Engineer: The target is Rhs2d from Pseudomonas: MSKYYTSQFVWKNIDEKRAVRYLCFFDLSSKKYAVQNAEFFYLPINSQRLLEADVNGIELFIDTSPLERCDWFDDLLEAVEDHDLIF

The starting antibody Fv, with each chain numbered sequentially, is: VH: QVQLVQSGAEVKKPGASVKVSCKASGYGFSNLAIQWMRQAPGQGLEWMGWIIPLNGDKTYADKFQGRVTFTLDTSISTAYMELSRLRSDDTAVYYCARKDPENKAAGFAYWGQGTLVTVSS VL: DVVMTQSPLSLPVTLGQPASISCRSSQSVVSSSGKSLLHWYLQKPGQSPQLLIYLASNRFSGVPDRFSGSGSGTDFTLKISRVEAEDVGVYYCMQSPHFLHTFGQGTKLEIK

Backbone model:
Amino acid sequence: MSKYYTSQFVWKNIDEKRAVRYLCFFDLSSKKYAVQNAEFFYLPINSQRLLEADVNGIELFIDTSPLERCDWFDDLLEAVEDHDLIF
Amino acid sequence: QVQLVQSGAEVKKPGASVKVSCKASGYGFSNLAIQWMRQAPGQGLEWMGWIIPLNGDKTYADKFQGRVTFTLDTSISTAYMELSRLRSDDTAVYYCARKDPENKAAGFAYWGQGTLVTVSS
Amino acid sequence: DVVMTQSPLSLPVTLGQPASISCRSSQSVVSSSGKSLLHWYLQKPGQSPQLLIYLASNRFSGVPDRFSGSGSGTDFTLKISRVEAEDVGVYYCMQSPHFLHTFGQGTKLEIK
């Protein structure tokens, strides 16, 4: 059964040449946040890298429900910091 | 009873490639990163990068960018590290490691036994 | 990259005496929730590294209570209250919060 989510990107600089982009969801029913996945970007930016990152996020969303795949939190920063523990 | 079991020692010539395997037993894979480190004889630990088993996301240390590739075979719970264009200073013990799924805030709780790669002409 | 600097690099100790190892990072290793994402490992001769201390001060499961960690921000210390023969090896600090993990150079602890 599908649910409705809004999505947003959260960004963090790693250094002068690298950044991480988190694809985050907000569940409109539970009012909770999750990070589905993080993508890493390195200068110089390759357009194929951007396409690959977006494809990965979409494929994850379609393959398995965010409810099943993700951990959900009351606070967006809490969700991001928990996701960072993967690394 | 998480174990990371690595492939055996390798001897290679300069310019060749090597592929080291790291098999997770007991638990199999989790969504936690598989880390790769190396240690040259008499030297300290050097982090090489990580790969996420769930989706294949990976990051390499700058020093190895362009020469190292991490891959997975999830059907047998095995991660691979391939290092190409080998040089004599790539001689090292290569380790895989992982955090504890039950305590993600901890550091790397589980380490493979190490794989000696010797590069000599 | 975040540089982790250990001192001393060589630490000869008499059995039963205390030991102290310093680790300094070039950038803060504190998360926005206030946790110091700094870990300590011991590599005994001929073995893989083993986790000793996580989040600067927590002993990992099975680690004797003679090991303790302290510090915050950029300055961290590992202490052994009474060195035993089994404590011989190389000690490493490692930072986690910057995705691109880095180790200190190592401190070789020996019995003199």
């Amino acid at each position: 059964m599908s649910k409705y989510y809004t999505s947003q990107f959260v960004w963090k600089n790693i250094d002068e040449k690298r950044a991480v982009r988190y694809l985050c969801f907000f569940d409109l029913s539970s009012k909770k946040y999750a990070v589905q996945n993080a993508e890493f970007f390195y200068l110089p930016i390759n357009s194929q890298r951007l396409l690959e990152a977006d494809v990965n996020g979409i494929e994850l969303f379609i393959d398995t429900s965010p409810l099943e795949r993700c951990d959900w939190f009351d606070d967006l920063l809490e969700a991001v910091e928990d996701h960072d523990l993967i690394f | 009873q998480v174990q990371l079991v690595q492939s055996g020692a390798e001897v290679k010539k300069p310019g060749a490639s090597v592929k080291v395997s790291c098999k997770a037993s007991g638990y199999g894979f989790s969504n936690l990163a598989i880390q790769w480190m190396r240690q040259a004889p008499g030297q300290g630990l050097e982090w090489m990068g990580w790969i996420i088993p769930l989706n294949g996301d990976k990051t390499y240390a700058d020093k190895f960018q362009g020469r190292v590739t991490f891959t997975l075979d999830t059907s047998i719970s095995t991660a691979y590290m391939e290092l190409s264009r080998l040089r004599s200073d790539d001689t090292a013990v290569y380790y895989c490691a992982r955090k504890d799924p039950e305590n993600k805030a901890a550091g790397f709780a589980y380490w493979g036994q190490g794989t000696l790669v010797t590069v000599s002409s | 990259d975040v540089v982790m600097t250990q001192s001393p690099l060589s630490l000869p100790v008499t059995l039963g005496q205390p030991a102290s190892i310093s680790c300094r990072s070039s950038q803060s290793v504190v998360s926005s929730s206030g946790k110091s994402l700094l870990h300590w490992y011991l590599q005994k001769p001929g073995q893989s590294p083993q986790l000793l201390i996580y989040l600067a001060s927590n002993r990992f499961s099975g680690v004797p209570d003679r090991f303790s960690g302290s510090g915050s921000g950029t300055d961290f210390t590992l202490k052994i209250s009474r060195v035993e023969a089994e404590d011989v090896g190389v000690y490493y600090c490692m930072q986690s919060p910057h995705f691109l993990h880095t180790f200190g150079q190592g401190t070789k602890l020996e019995i003199k």

Analyst: None of these binders has been made or tested, so all structures and binding effects are predictions.

Engineer: The first design combines heavy A33→K, heavy I52→T and light F99→V. How does it compare with the start, our reference?

Analyst: Heavy A33 pairs backbones with target I86, heavy I52 rests on target I86 and F87, and light F99 nestles among target K12, I14, V20, F40, D84 and F87. The changes are predicted to destabilize the complex severely, and no reliable pose emerges. Lost hydrophobic packing or crowding by lysine could be responsible, but no single change can be blamed.

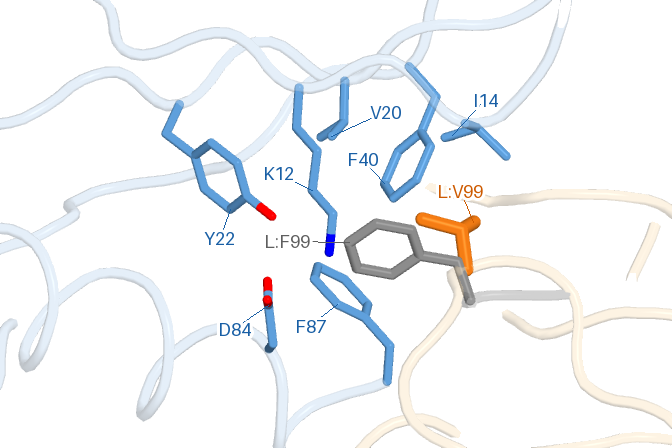
Light F99→V is overlaid on the reference pose near target I14, V20, F40 and F87, with the old side chain gray, the new orange and the target blue. Dashes in these pictures mark polar contacts in a single prediction; the text counts only contacts that most of the models share.

Engineer: What about heavy D57→V with light H101→R?

Analyst: Heavy D57 lies near the like-charged target E39, and light H101 hydrogen-bonds to the backbone of target F87. Predicted binding is about the same, so the reference stays. Valine meets target F40 and arginine keeps the backbone bond, while heavy K104 loses its salt bridge to target D82. Gains and losses may cancel.

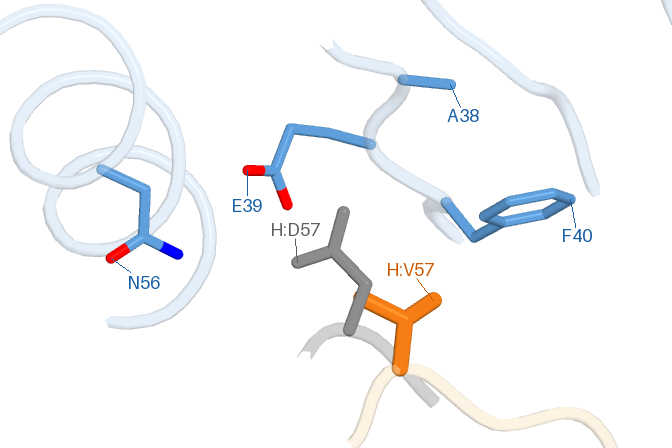
Heavy D57→V is shown with target A38, E39, F40 and N56.

Engineer: And heavy L32→V, light F99→Y and light L100→Y?

Analyst: Heavy L32 leans on target I86, light F99 fills its largely hydrophobic pocket, and light L100 contacts target I14 and R18. This design is expected to bind comparably and is not kept. Valine only grazes target I86, but light Y99 retains most of the packing and hydrogen-bonds to target Y22, and light Y100 bonds to target R18. The pocket seems to accept either ring.

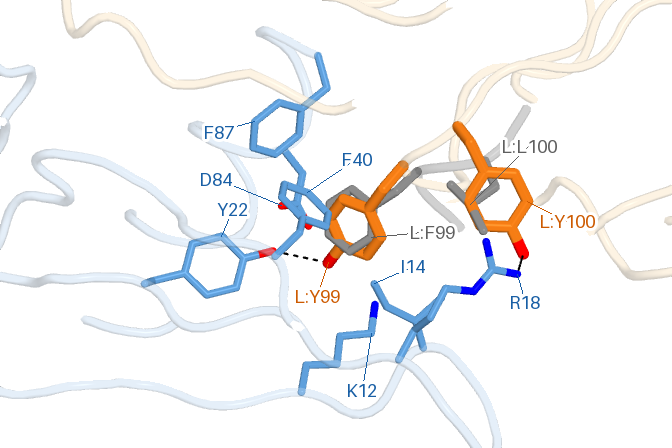
Light F99→Y and L100→Y appear among target I14, R18, Y22, F40 and F87.

Engineer: What do light S32→E and S33→T do in CDR-L1?

Analyst: Light S32 hydrogen-bonds to E81 on a target helix, which light S33 only brushes. The pair is predicted to stabilize the complex, and this design becomes the reference. Both new residues pack against target L77 and bond to E81 through their backbones, with threonine also contacting target E78 and E81. Light S31 and K35 gain a hydrogen bond and a salt bridge, respectively, to target E81. The loop probably sits more snugly despite the added negative charge.

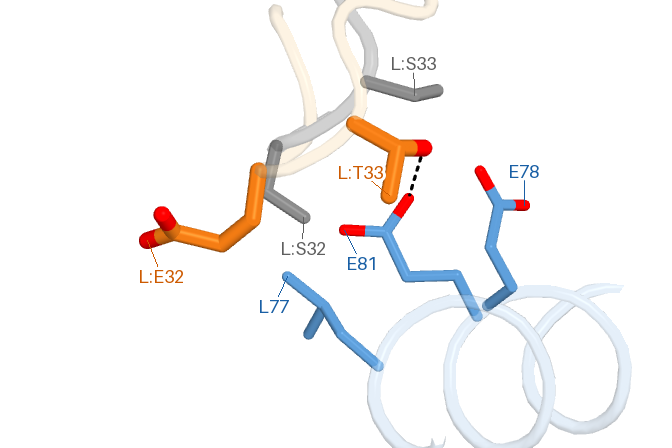
Light S32→E and S33→T face target L77, E78 and E81.

Engineer: How about heavy K104→D with light H101→W?

Analyst: Heavy K104, in CDR-H3, forms a salt bridge with target D82 and lies against L85. Light H101 now just skims target F87. The design is expected to be a far weaker binder and is dropped. Without a trustworthy pose, charge repulsion from aspartate and crowding by tryptophan are only plausible explanations.

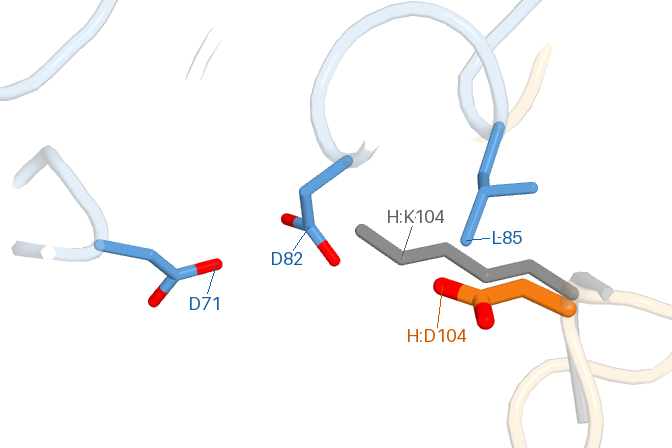
Heavy K104→D is drawn with target D71, D82 and L85.

Engineer: And heavy K104→Q alone, replacing that same bridge to target D82?

Analyst: Predicted stability hardly moves, and lysine stays. Glutamine gives up the bridge but still covers target L85, suggesting that the positive charge is dispensable.

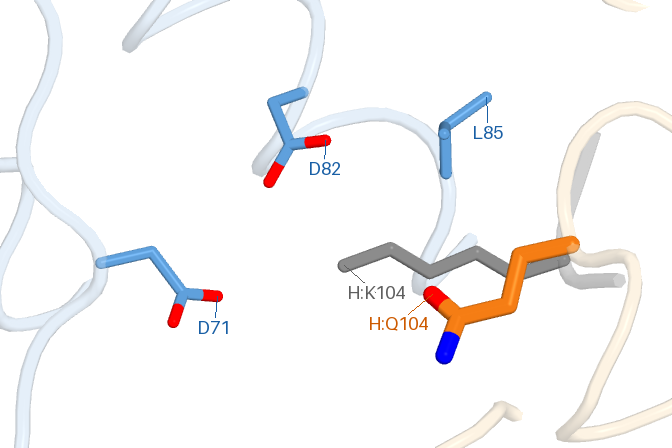
Heavy K104→Q is shown beside target D71, D82 and L85.

Engineer: What happens with heavy A105→S and light E32→S?

Analyst: Heavy A105 grazes target L85, while light E32 contacts target L77 and E81. Together the changes are predicted to destabilize the complex, so neither is kept. Heavy S105 remains peripheral. Light S32 bonds to target E81, but the loop loses its packing on target L77 and the light K35 salt bridge. That points toward light position 32, without isolating it.

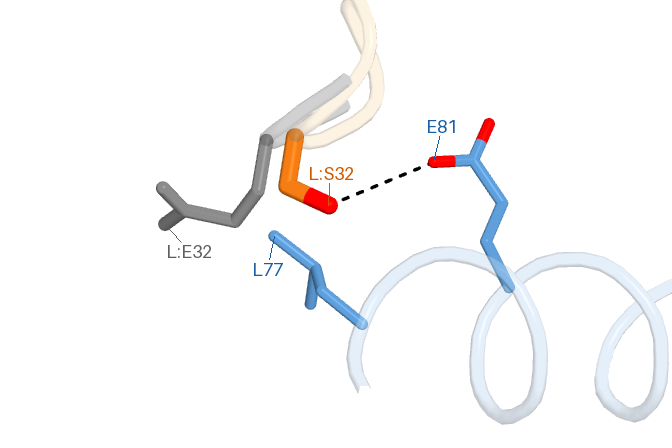
Light E32→S appears with target L77 and E81.

Engineer: What about light T33→S by itself?

Analyst: Threonine touches target L77, E78 and E81 and hydrogen-bonds to the last. Expected binding is similar, and the reference holds. Serine preserves the hydrogen bonds without the packing, which suggests that light E32 supplies more of the earlier gain.

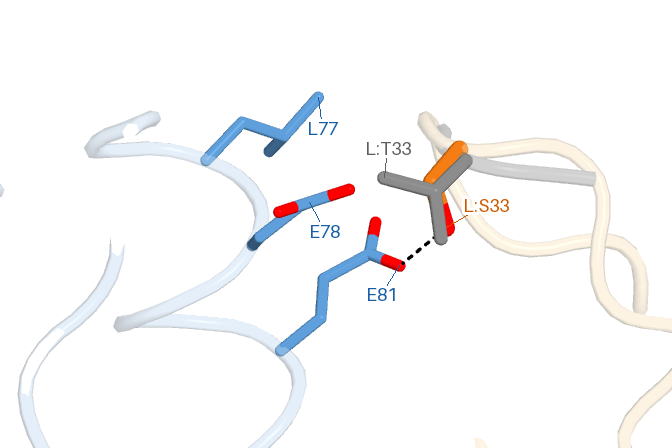
Light T33→S is drawn against target L77, E78 and E81.

Engineer: How does heavy D57→F with light T33→D fare?

Analyst: In this reference, heavy D57 sits near target E39 and forms a salt bridge with R49, while light T33 bonds to target E81. A weaker binder is expected, so it is set aside. Phenylalanine rests on target E39 but forfeits the bridge. Light D33 brings its charge close to target E81, and light S31 and E32 lose their bonds there. Repulsion is a likely contributor, although either change could matter.

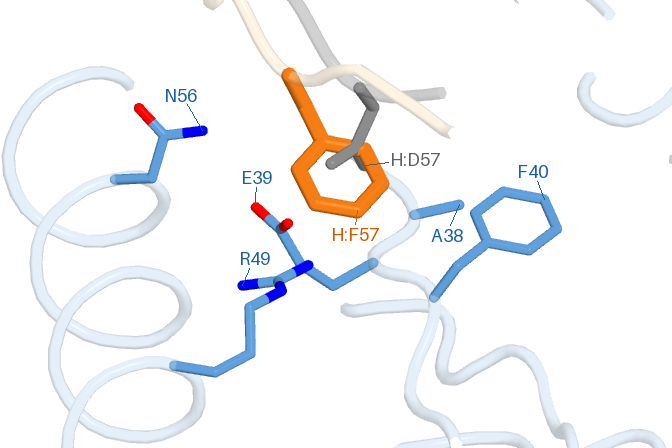
Heavy D57→F is shown among target A38, E39, F40, R49 and N56.

Engineer: And heavy N31→S in CDR-H1?

Analyst: Asparagine scarcely reaches target I86. The change is predicted to be neutral and is not adopted. Serine makes equally little contact, so this position probably contributes little.

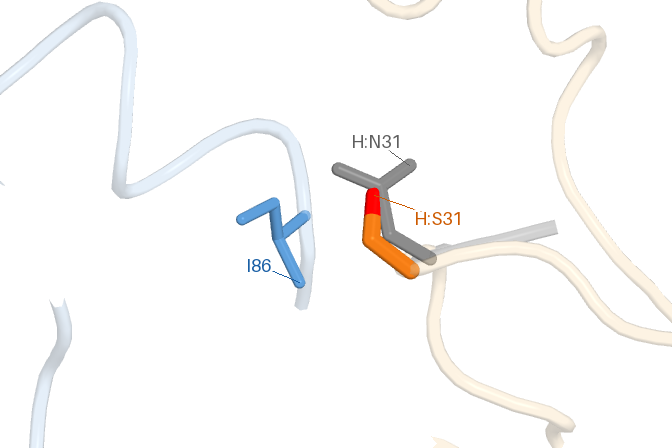
Heavy N31→S appears near target I86.

Engineer: What of heavy Q35→N, light V30→L and light S96→D?

Analyst: Heavy Q35 brushes target F87, and neither light residue has a lasting target contact. Predicted stability is much the same, leaving the reference in place. Asparagine bonds to the backbone of target F87, and the light positions remain uninvolved. A new salt bridge from heavy D62 to target K17 may offset the one lost between light K35 and target E81.

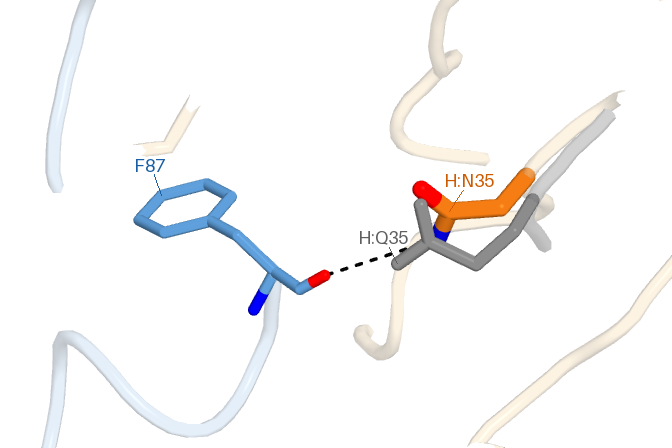
Heavy Q35→N is drawn with target F87.

Engineer: What does heavy A105→M do?

Analyst: Alanine lies at the edge of target L85. The design is expected to bind no more strongly or weakly, so alanine stays. Methionine packs against that leucine, and light H98 engages target K12. The contacts don't explain why this brings no gain.

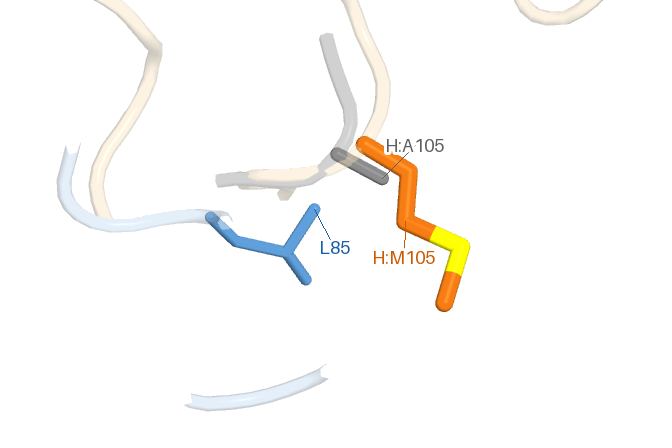
Heavy A105→M is shown beside target L85.

Engineer: How about heavy D57→M, heavy T59→Y and light S31→H?

Analyst: Heavy D57 pairs with target R49, while heavy T59 and light S31 hydrogen-bond to target Y42 and E81, respectively. The complex is predicted to be about as stable, and nothing carries forward. Methionine lies along target strand residues A38 to F40, tyrosine reaches target R18 and F40, and histidine bonds to target D84. Losing the bridge to target R49 and the packing on L77 may balance these gains.

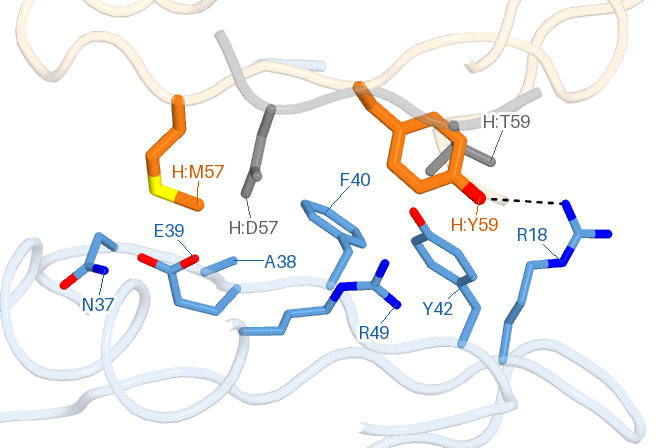
Heavy D57→M and T59→Y appear with target R18, A38, E39, F40, Y42 and R49.

Engineer: And heavy I52→N in CDR-H2?

Analyst: Isoleucine rests against target F87. This single change is predicted to stabilize the complex and enters the reference. Asparagine keeps that contact, while heavy L54 gains packing on target L60, heavy D57 bonds to the backbone of target F40, and heavy K104 packs against target D82. The polar side chain may help indirectly, by letting its loop settle closer.

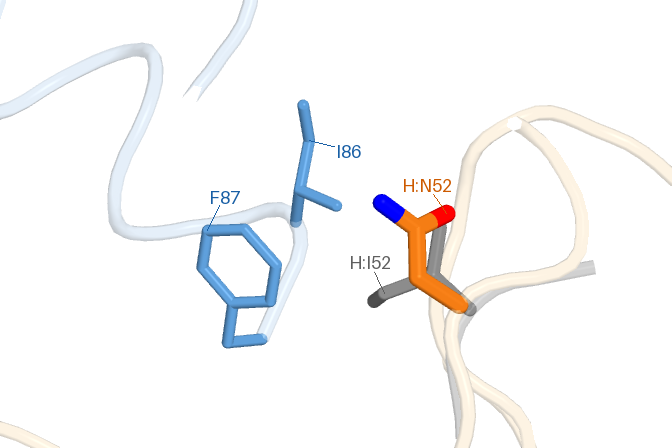
Heavy I52→N is drawn beside target I86 and F87.

Engineer: What happens with heavy K58→T, light S31→K and light E32→Q?

Analyst: The heavy K58 backbone bonds to target Y42. Both light residues bond to target E81, and the glutamate also touches target L77. Expected binding is level with the reference, which stays. Threonine and glutamine preserve the old contacts. Light K31 forms a salt bridge with target D84, perhaps offset by its nearness to target K12 and the loss of light K35's bridges to target E78 and E81.

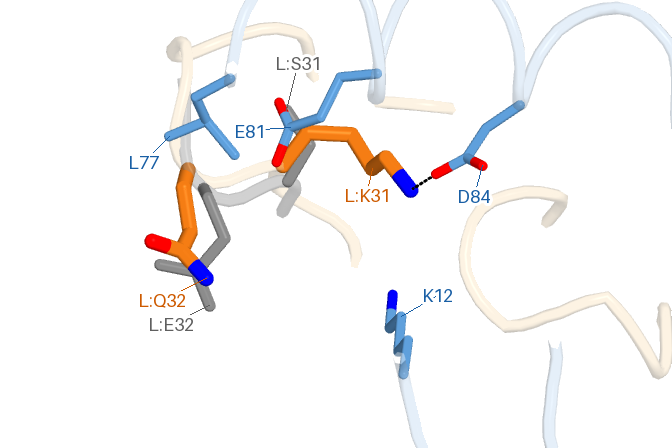
Light S31→K and E32→Q are shown with target K12, L77, E81 and D84.

Engineer: And heavy K58→T and light S31→K with heavy T59→I?

Analyst: Heavy K58 and T59 both hydrogen-bond to target Y42, and light S31 to target E81. This design is expected to be a stronger binder and becomes the reference. Heavy T58 keeps the backbone bond, isoleucine packs against target F40, and light K31 bridges to target D84 without approaching K12 closely. Hydrophobic contact at heavy 59 plausibly helps, but this design also differs from the previous one in retaining light E32.

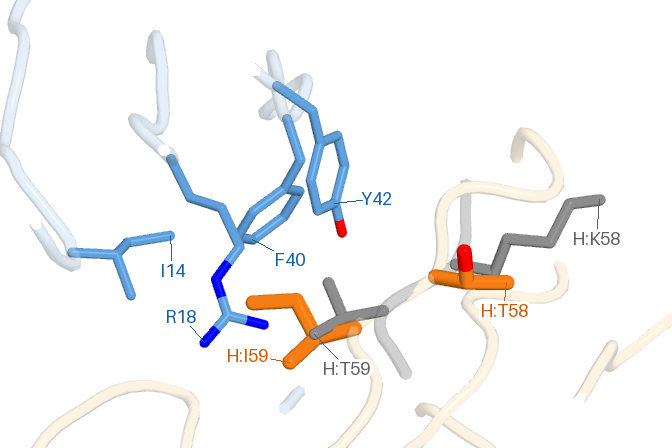
Heavy T59→I and K58→T appear with target I14, R18, F40 and Y42.

Engineer: What about heavy I59→L with light E32→D?

Analyst: Isoleucine contacts target F40, and the glutamate's backbone bonds to target E81. Predicted stability is essentially unchanged, so neither change is kept. Leucine shifts to target R18 and Y42, while aspartate keeps the backbone bond but puts its charge near target E81. One packing surface may substitute for another.

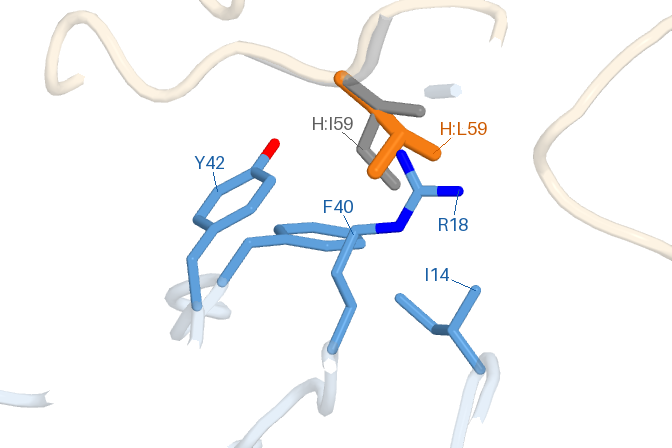
Heavy I59→L is drawn among target I14, R18, F40 and Y42.

Engineer: Which design is best overall?

Analyst: The one carrying heavy I52→N, K58→T and T59→I with light S31→K, S32→E and S33→T. It has a confidently modelled interface and is expected to be a far stronger binder than the start: VH: QVQLVQSGAEVKKPGASVKVSCKASGYGFSNLAIQWMRQAPGQGLEWMGWINPLNGDTIYADKFQGRVTFTLDTSISTAYMELSRLRSDDTAVYYCARKDPENKAAGFAYWGQGTLVTVSS VL: DVVMTQSPLSLPVTLGQPASISCRSSQSVVKETGKSLLHWYLQKPGQSPQLLIYLASNRFSGVPDRFSGSGSGTDFTLKISRVEAEDVGVYYCMQSPHFLHTFGQGTKLEIK

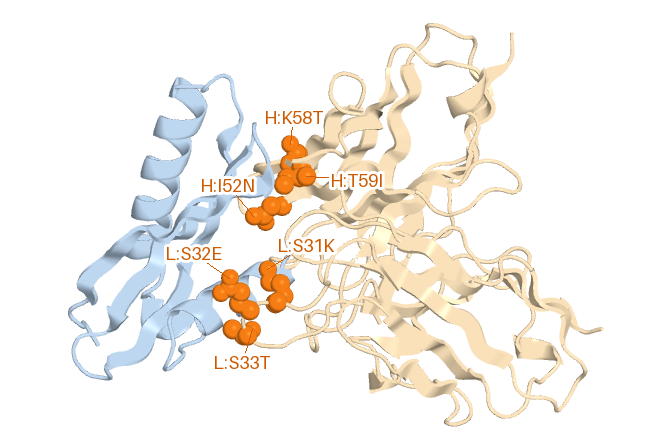
The whole complex shows the target in pale blue and the binder in pale orange, with side chains that differ from the start as orange spheres.

Engineer: What does this target want from a binder?

Analyst: The predictions favor enclosing target L85 to F87, with heavy A33, Q35 and K99 and light H101 bonding to that backbone, and aromatic rings at heavy 50 and light 99 against target F40 and F87. They prefer asparagine to isoleucine at heavy 52 and accept isoleucine or leucine at heavy 59. Along the target's acidic helix, they favor light K31 and E32 in combination with a small hydroxyl side chain at light 33, plus lysine or glutamine at heavy 104.

They disfavor designs with aspartate at light 33 or heavy 104, valine at light 99, or bulky replacements such as heavy K33 and light W101, although each of these warnings rests on changes made together.